User: I have a nanobody designed against subtilisin-chymotrypsin inhibitor-2A from Triticinae.

Target: MESGGATAGVGAEKNSWPEVVGLSSEEAKKKIIEHKPDASVHVVPADSFVTMDYNTGRVRVFVDSNDKVTKAPRIG

Starting design: QVQLVESGGGLVQAGGSLRLSCTASGYTSNIYAMAWYRQAPGKERELVAAIFDSGSTKYADSVKGRFTISRDNTKNTVSLQMDSLKPEDTAVYYCNALNLGGRSLPFERFWGQGTQVTVSS

Folding the sequences together gives this model.
């Protein structure tokens, strides 16, 4: 029932950052890099077209014109 | 714009310890994180440990409990204390510094030349 501490010990690597939606690009970059220090973080306007390739080292951060993250960044 | 100099590598027997050091010079005021990576022959470079301006640290699972990263902010020096060394820790260890870019700019990364760590049984 409790054991919240047990879930904190899971070693699976994080692949998305829903918690940064609505934050500035700078705050999002900081949170991503502290979790995935080797990430290549690309800040992209939300209306931009991007490549459809998959890159395990890349995290795109889509932002609106107010520099607010519009959707959960993900590895890819 | 940032130069990194590593020291402290060498040959050590399994179970031994080494302390790596890395000093950043140049335009260091924008460094957000410093880290150690390593690369063994034929393998990809992997993160070993990182320390951030926030005080947060991150370690590879393979080194948790054995390695400790620390930083001396007054000298832009990061250290890696490596205890209970194993032959699989043999690699070239690279210091990395990460500058937080502007609003839409990517991080800028700077690398040292690397220092060899060899752990013999």
């Amino acid at each position: 029932m409790e054991s919240g501490g047990a879930t904190a010990g899971v070693g699976a690597e994080k692949n998305s950052w829903p918690e940064v939606v609505g934050l500035s690009s700078e705050e999002a970059k900081k949170k991503i890099i502290e979790h995935k220090p080797d990430a290549s973080v690309h800040v992209v306007p939300a209306d931009s077209f991007v490549t459809m390739d998959y890159n395990t080292g890349r995290v795109r951060v889509f932002v609106d014109s107010n520099d607010k993250v519009t959707k959960a960044p993900r590895i890819g | 714009q940032v130069q990194l100099v590593e020291s402290g590598g060498g040959l050590v027997q399994a179970g031994g310890s080494l302390r790596l050091s890395c000093t950043a010079s140049g335009y260091t005021s924008n460094i957000y994180a410093m880290a150690w990576y390593r690369q063994a022959p034929g393998k990809e470079r992997e993160l070993v440990a990182a320390i951030f301006d926030s005080g947060s640290t991150k370690y590879a699972d393979s080194v948790k409990g054995r390695f400790t990263i620390s930083r001396d902010n007054t000298k832009n020096t990061v250290s890696l204390q490596m205890d209970s060394l194993k032959p699989e820790d043999t690699a070239v260890y690279y210091c990395n510094a990460l500058n937080l870019g502007g609003r839409s700019l990517p991080f800028e990364r700077f690398w040292g030349q690397g220092t060899q760590v060899t752990v013999s049984s």

How does it sit?

Model: It lies across a target helix and the following loop. Binder Tyr32, Phe52, Leu98, Leu100 and Phe107 cover the helix around target Lys29, Lys30, Ile33 and Glu34. Framework Tyr37 and Leu47 meet target Pro37, while CDR3 reaches target Val41 and Asp67. Numbering is sequential along each chain, not an antibody scheme. The structures are modelled, so every binding effect is a prediction rather than a measurement.

User: Binder Lys58 touches target His35 and Pro37, hydrogen-bonding to the His35 backbone. Phe107 rests against target Lys29, Ile33 and Val41. What is the predicted consequence of Lys58Thr + Phe107Gly?

Model: Decline. Thr58 keeps only target Pro37, and Gly107 just grazes target Val41. Both lose reach, and either could be responsible. The starting design remains the incumbent, the best so far.

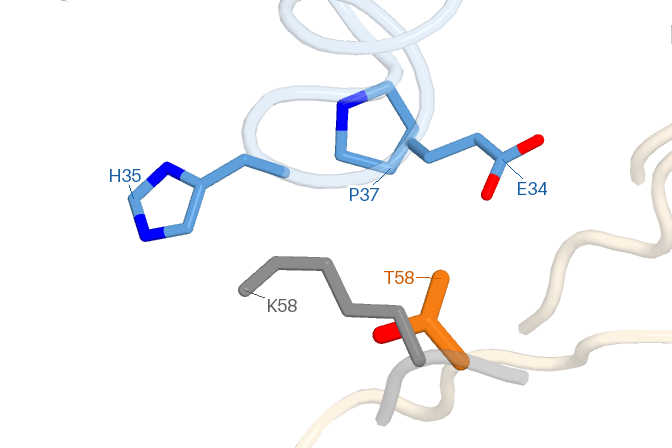
Lys58Thr near target Glu34, His35 and Pro37, with the old side chain gray, the new one orange and target residues blue. In every panel, a dashed line is a polar contact in that particular model; some don't hold up in repeat predictions, and the text doesn't count them.

User: Ser54 hydrogen-bonds to target Glu34, and Leu100 leans on target Lys30. What's the verdict on Ser54Gly + Leu100Arg?

Model: Very unfavourable, with much weaker predicted binding and no reliable pose. Glycine removes a hydroxyl, and arginine may bring positive charge too near the target's lysines, but their effects can't be separated.

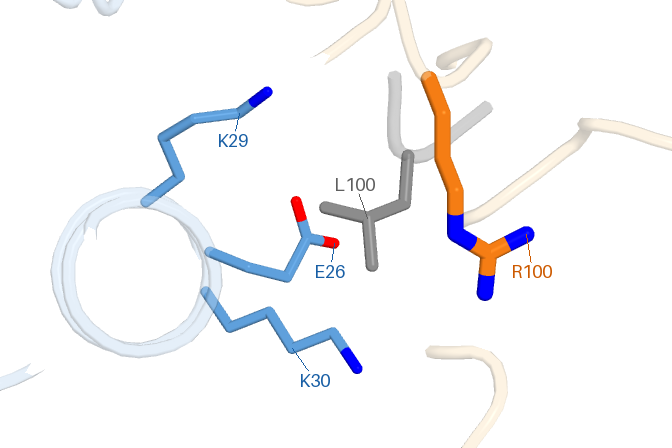
Leu100Arg with target Glu26, Lys29 and Lys30.

User: Phe52 covers target Ile33, Glu34 and Pro37. Arg103 forms a salt bridge with target Asp67 and a backbone hydrogen bond to target Ser25. Is Phe52Asn + Arg103Gln predicted to bind more strongly?

Model: No, it appears to bind far more weakly, and its placement is uncertain. Losing either the aromatic cover or the charge pair could explain that.

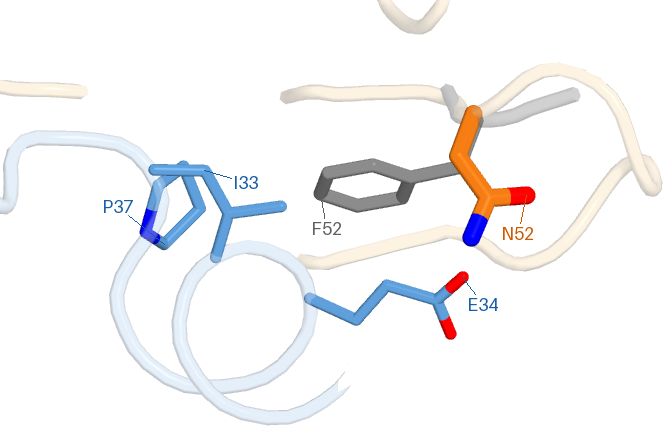
Phe52Asn, laid onto the earlier design's pose, with target Ile33, Glu34 and Pro37.

User: Binder Ala33, in CDR1, has no lasting target contact. Is binding worse or better with Ala33Gly?

Model: Better, by prediction, so this becomes the incumbent. Gly33 makes no steady contact either. Binder Ser56 now nestles against target Glu34, while Phe107 loses target Val41. These shifts don't explain the gain; perhaps removing the methyl lets neighbouring loops settle.

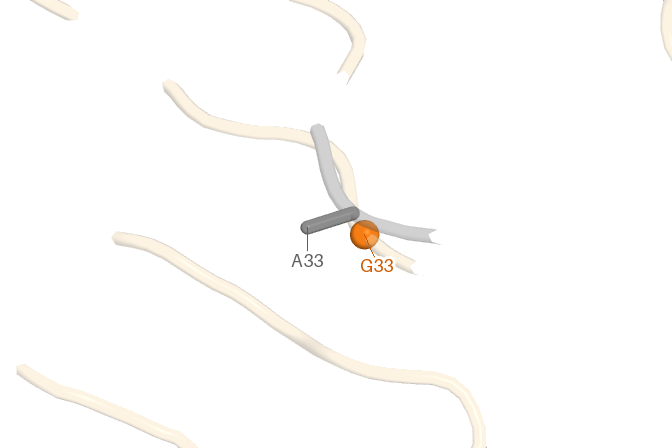
Ala33Gly, with no target residue close enough to draw.

User: Ser54 hydrogen-bonds to target Glu34, and Gly102's backbone to target Lys29. Is Ser54Lys + Gly102Leu a weaker or stronger partner?

Model: Weaker, the prediction suggests. Leu102 keeps the backbone bond, but Lys54 finds no steady partner despite the nearby acid. Binder Ser56 gains a hydrogen bond to target Glu34, and Leu100 reaches target Glu26. Position 54 may need a short donor, or 102 may need glycine's flexibility.

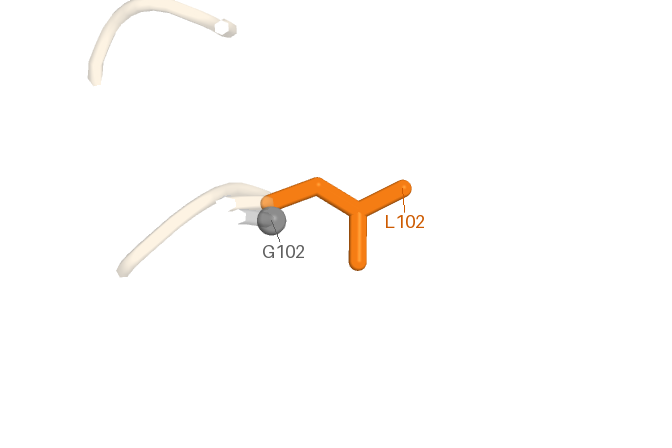
Gly102Leu, with no target residue within drawing range.

User: Ser104 sits against target Val43. How would Ser104Gly change the interaction?

Model: It likely wouldn't change predicted binding. Gly104 only brushes target Ser25 and Val43, and the backbone bonds from binder Gly102 to target Lys29 and binder Arg103 to target Ser25 disappear. These contacts seem dispensable. The incumbent keeps serine.

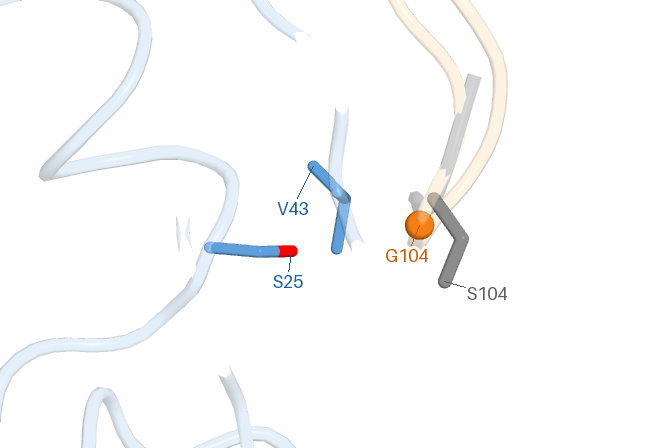
Ser104Gly beside target Ser25 and Val43.

User: Ser56 lies against target Glu34, and Leu98 against target Ile33. Give me a verdict on the predicted effect of Ser56Asp + Leu98Phe.

Model: Decline. Phe98 still meets target Ile33, and binder Phe107 regains target Val41, but Asp56 puts a negative charge beside target Glu34. Repulsion is a plausible cause, though the substitutions aren't tested separately.

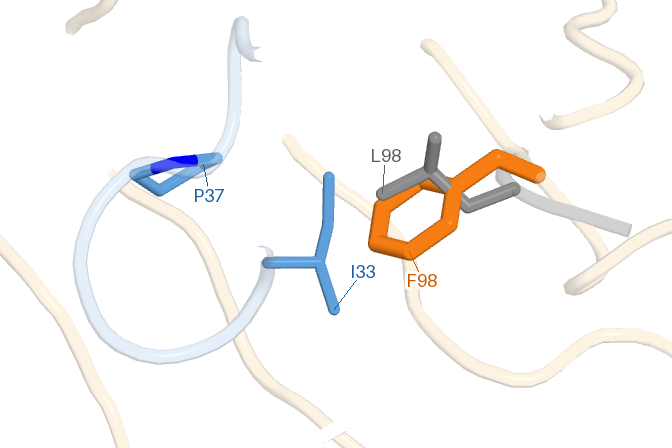
Leu98Phe near target Ile33 and Pro37.

User: Phe52 spans target Ile33, Glu34 and Pro37. Arg109 touches target Asp38 and hydrogen-bonds to the backbone of target Pro37 and Ala39. What's the verdict on Phe52Arg + Arg109Leu?

Model: Strongly unfavourable: predicted binding falls sharply, with no dependable pose. Arginine probably suits the largely nonpolar patch poorly, and leucine's side chain cannot donate hydrogen bonds.

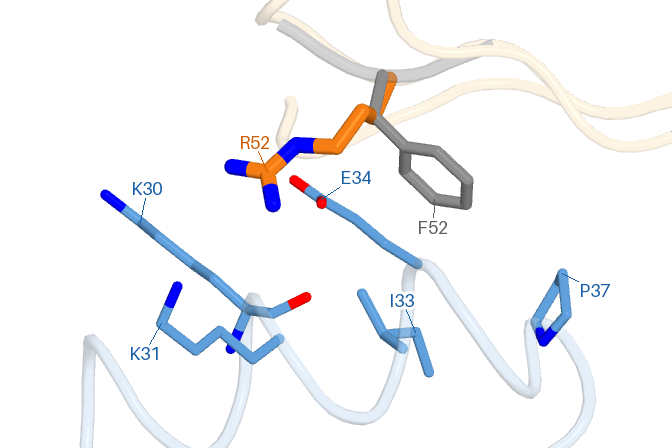
Phe52Arg, laid onto the earlier design's pose, with target Lys30, Lys31, Ile33, Glu34 and Pro37.

User: Phe52 has those same contacts, while Lys58 touches target Pro37 and bonds to the target's His35 backbone. Is Phe52Tyr + Lys58Asn predicted to bind more strongly?

Model: No, it appears to bind more weakly. Tyr52 keeps target Ile33 and Glu34 and bonds to the Ile33 backbone, but leaves Pro37. Asn58 still touches target Pro37 and bonds to the Glu34 backbone. Binder Ala50 also loses target Pro37. The new hydrogen bonds may not repay the lost packing and lysine's longer reach.

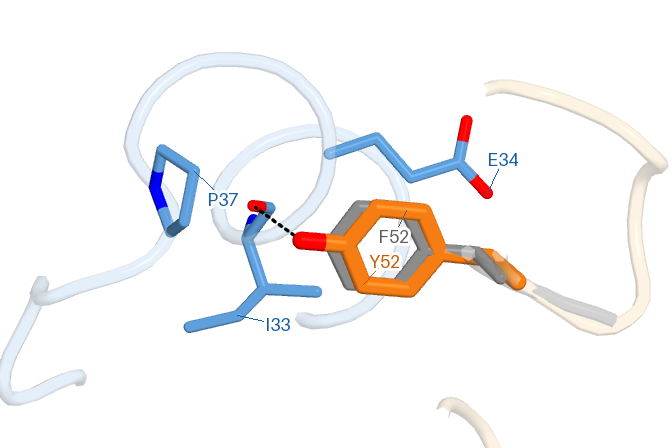
Phe52Tyr with target Ile33, Glu34 and Pro37.

User: Leu98 contacts target Ile33, and Phe107 contacts target Lys29 and Ile33. Is binding worse or better with Leu98Tyr + Phe107Leu?

Model: Better in the prediction, and both substitutions join Gly33 in the new incumbent. Tyr98 spans target Ile33 and Pro37 and hydrogen-bonds to the Pro37 backbone. Leu107 keeps the old contacts and adds target Val41, including a backbone-to-backbone hydrogen bond. Binder Tyr37 gains a bond to target Asp38, and Leu100 a backbone bond to target Lys29, while Ala50 and Phe52 release target Pro37.

Tyrosine may bridge helix and loop while the smaller leucine lets the backbones approach, but the credit belongs to the pair.

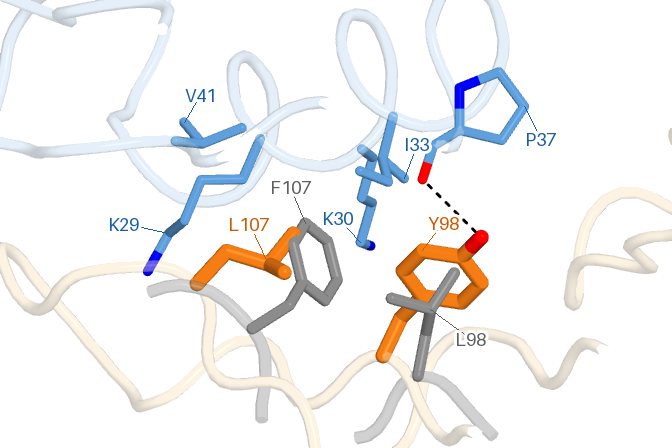
Leu98Tyr + Phe107Leu among target Lys29, Lys30, Ile33, Pro37 and Val41.

User: In this incumbent, Ser104 only skims target Ser25, Val43, Val63 and Asp67. Is Ser104Gly a weaker or stronger partner here?

Model: Apparently neither; predicted binding is comparable. Gly104 skims the same residues except Val63, so serine again seems to contribute little. The incumbent stands.

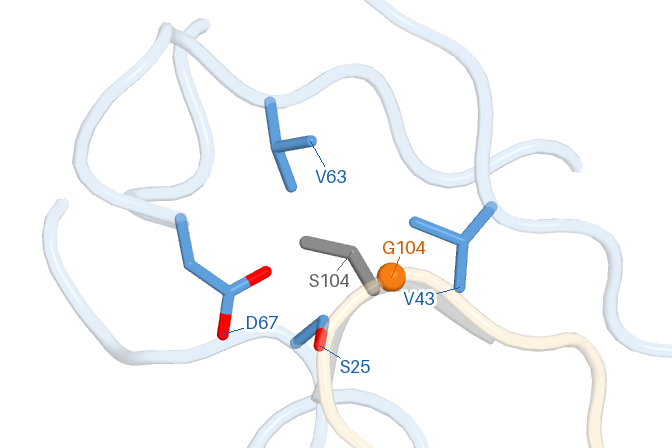
Ser104Gly near target Ser25, Val43, Val63 and Asp67.

User: Phe52 now rests on target Ile33 and Glu34, and Lys58 on target His35 and Pro37. How would Phe52Asn + Lys58Leu change the interaction?

Model: It is expected to weaken it greatly, leaving no trustworthy pose. Asparagine at 52 again accompanies a large drop, suggesting that the ring matters, although Leu58 could contribute.

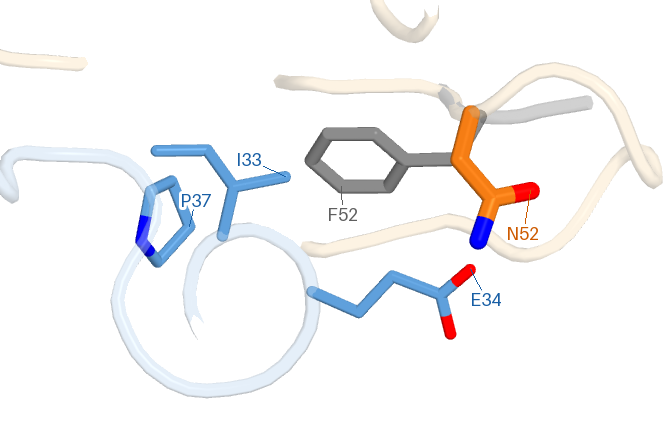
Phe52Asn, laid onto the earlier design's pose, beside target Ile33, Glu34 and Pro37.

User: Leu107 touches target Lys29, Ile33 and Val41, pairing with the Val41 backbone, and Phe52 covers target Ile33 and Glu34. What is predicted for Phe52Asn + Leu107Val?

Model: Decline, and a steep one. The model can't place this variant reliably. Valine's shorter reach might hurt, but Asn52 fares just as badly with other substitutions, so little can be concluded about Val107.

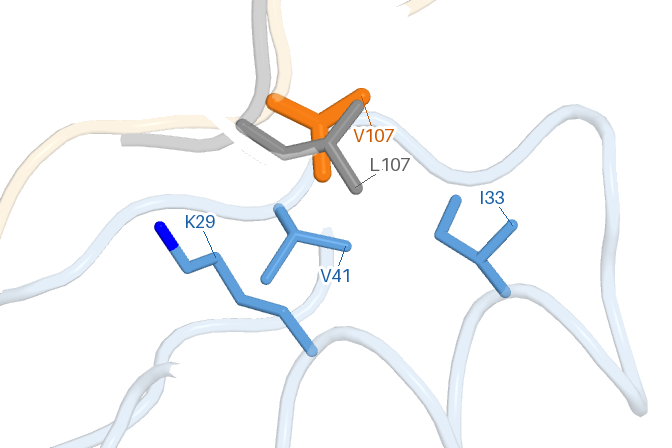
Leu107Val with target Lys29, Ile33 and Val41.

User: Tyr32 lies across target Lys30, Ile33 and Glu34 and hydrogen-bonds to Glu34. Phe52 shares the last two. What's the verdict on Tyr32Phe + Phe52Arg?

Model: Very unfavourable, with far weaker computed binding and an unresolved pose. Phe32 lacks the hydroxyl for target Glu34, but the recurring loss of the ring at 52 may be explanation enough.

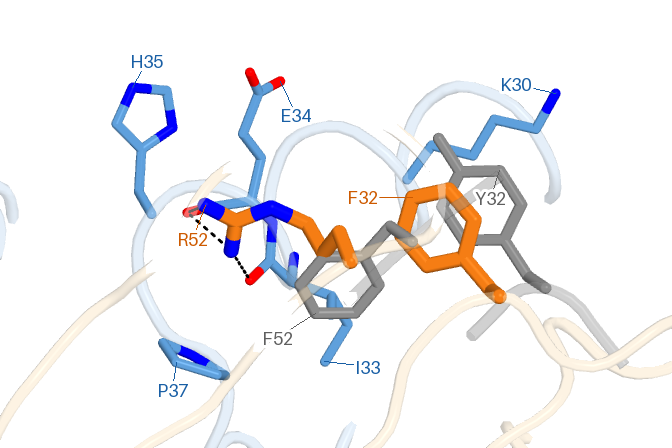
Tyr32Phe + Phe52Arg with target Lys30, Ile33, Glu34, His35 and Pro37.

User: Gly101 makes only glancing contact with target Lys29. Is Gly101Leu predicted to bind more strongly?

Model: No, it appears to bind more weakly. Leu101 gets no better hold. Binder Leu100 trades its backbone bond to target Lys29 for a nonpolar contact, and Leu107 loses that lysine, although Arg103 regains its bond to target Ser25. Glycine probably permits a loop shape that leucine disturbs.

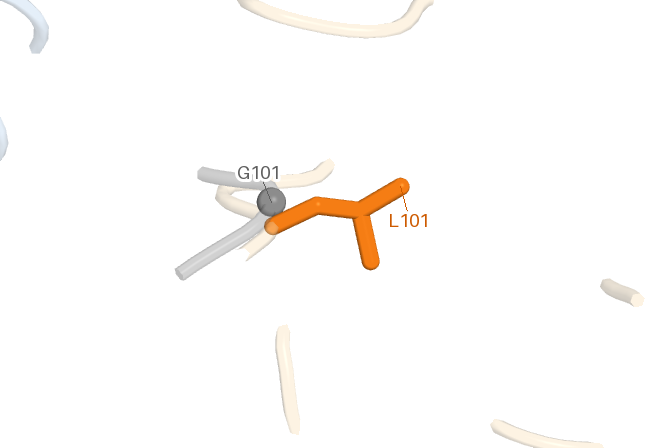
Gly101Leu, with no target residue near enough to show.

User: Ser104 skims target Ser25, Val43, Val63 and Asp67, and Leu105's backbone bonds to target Lys29. Is binding worse or better with Ser104Arg + Leu105Met?

Model: Neither; it is predicted to stay about the same, so the incumbent is kept. Met105 retains the backbone bond. Arg104 lies along target Val43, Val63 and Ser65, and hydrogen-bonds with target Ser25 and the backbone of Asp64 and Ser65. The cost of ordering and desolvating a long side chain may cancel those gains.

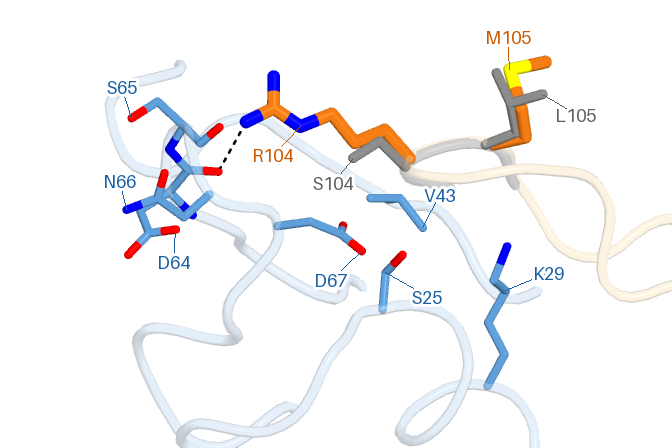
Ser104Arg + Leu105Met near target Ser25, Lys29, Val43, Asp64, Ser65, Asn66 and Asp67.

User: Tyr98 touches target Ile33 and Pro37 and bonds to the Pro37 backbone. Is Tyr98Asn a weaker or stronger partner?

Model: Weaker, according to the model. Asn98 reaches only target Ile33, and binder Tyr37 loses its bond to target Asp38. Binder Ala50 and Phe52 return to target Pro37 without making up the loss. This single substitution suggests that tyrosine's length and hydroxyl are useful here.

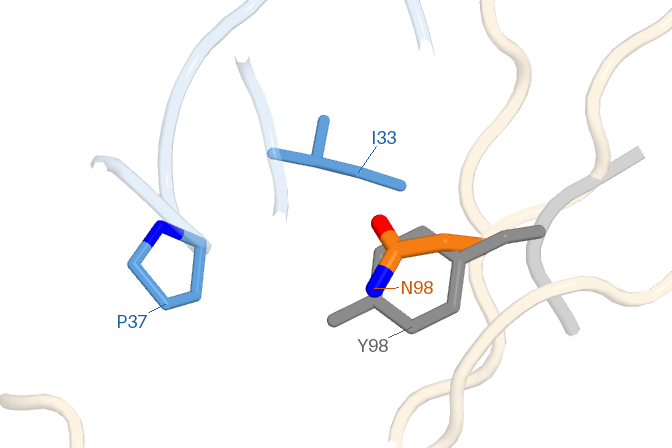
Tyr98Asn with target Ile33 and Pro37.

User: Leu100 sits against target Glu26 and Lys30, its backbone bonded to target Lys29. How would Leu100Ser change the interaction?

Model: It is predicted to weaken it. Ser100 keeps only the backbone bond, and binder Tyr32 loses its hold on target Glu34, although Arg103 gains a salt bridge with target Asp67. Leucine probably covers the nonpolar stems of the target's charged side chains and helps seat CDR1.

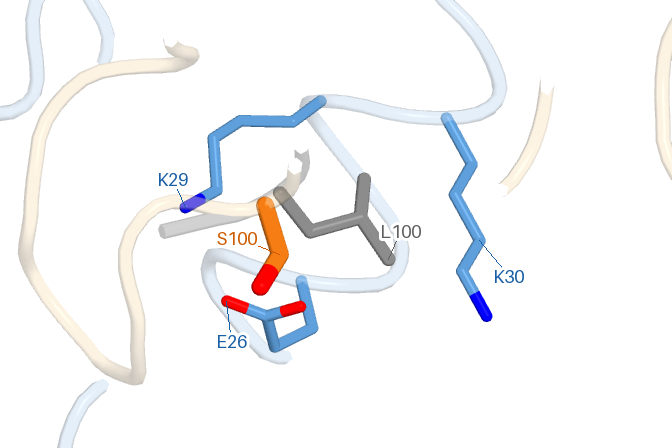
Leu100Ser beside target Glu26, Lys29 and Lys30.

User: Which design comes out best overall?

Model: The incumbent carrying Ala33Gly + Leu98Tyr + Phe107Leu. It is predicted to bind far better than the start, with moderate confidence in the modelled interface.

Final design: QVQLVESGGGLVQAGGSLRLSCTASGYTSNIYGMAWYRQAPGKERELVAAIFDSGSTKYADSVKGRFTISRDNTKNTVSLQMDSLKPEDTAVYYCNAYNLGGRSLPLERFWGQGTQVTVSS

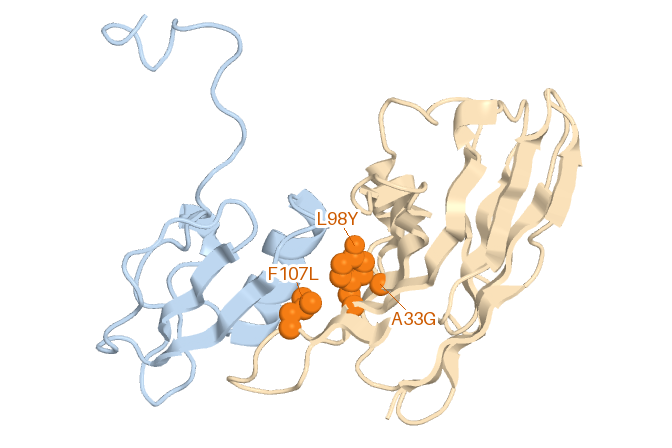
The whole final complex, with the target pale blue, the binder pale orange and side chains that differ from the start as orange spheres.

User: What does this target want from a binder?

Model: The predictions favor nonpolar cover around target Ile33, edged with hydrogen bonds. On the binder, that means Phe52 on the helix, Tyr98 reaching target Pro37, Leu107 beside target Val41, and Leu100 over target Glu26 and Lys30. Binder Tyr32 and Ser54 supply hydroxyls to target Glu34, Lys58 lies along target His35 and Pro37, and the CDR3 backbone holds target Lys29. Glycine is favored at binder positions 33 and 101, while 104 tolerates small or large side chains.

They disfavor small polar residues at binder positions 98 and 100, and leucine at 101. On evidence from paired substitutions only, they also argue against losing the ring at 52, shortening Lys58, or placing an acid beside target Glu34 or arginine beside the target's lysines. Extra contacts alone don't ensure stronger predicted binding.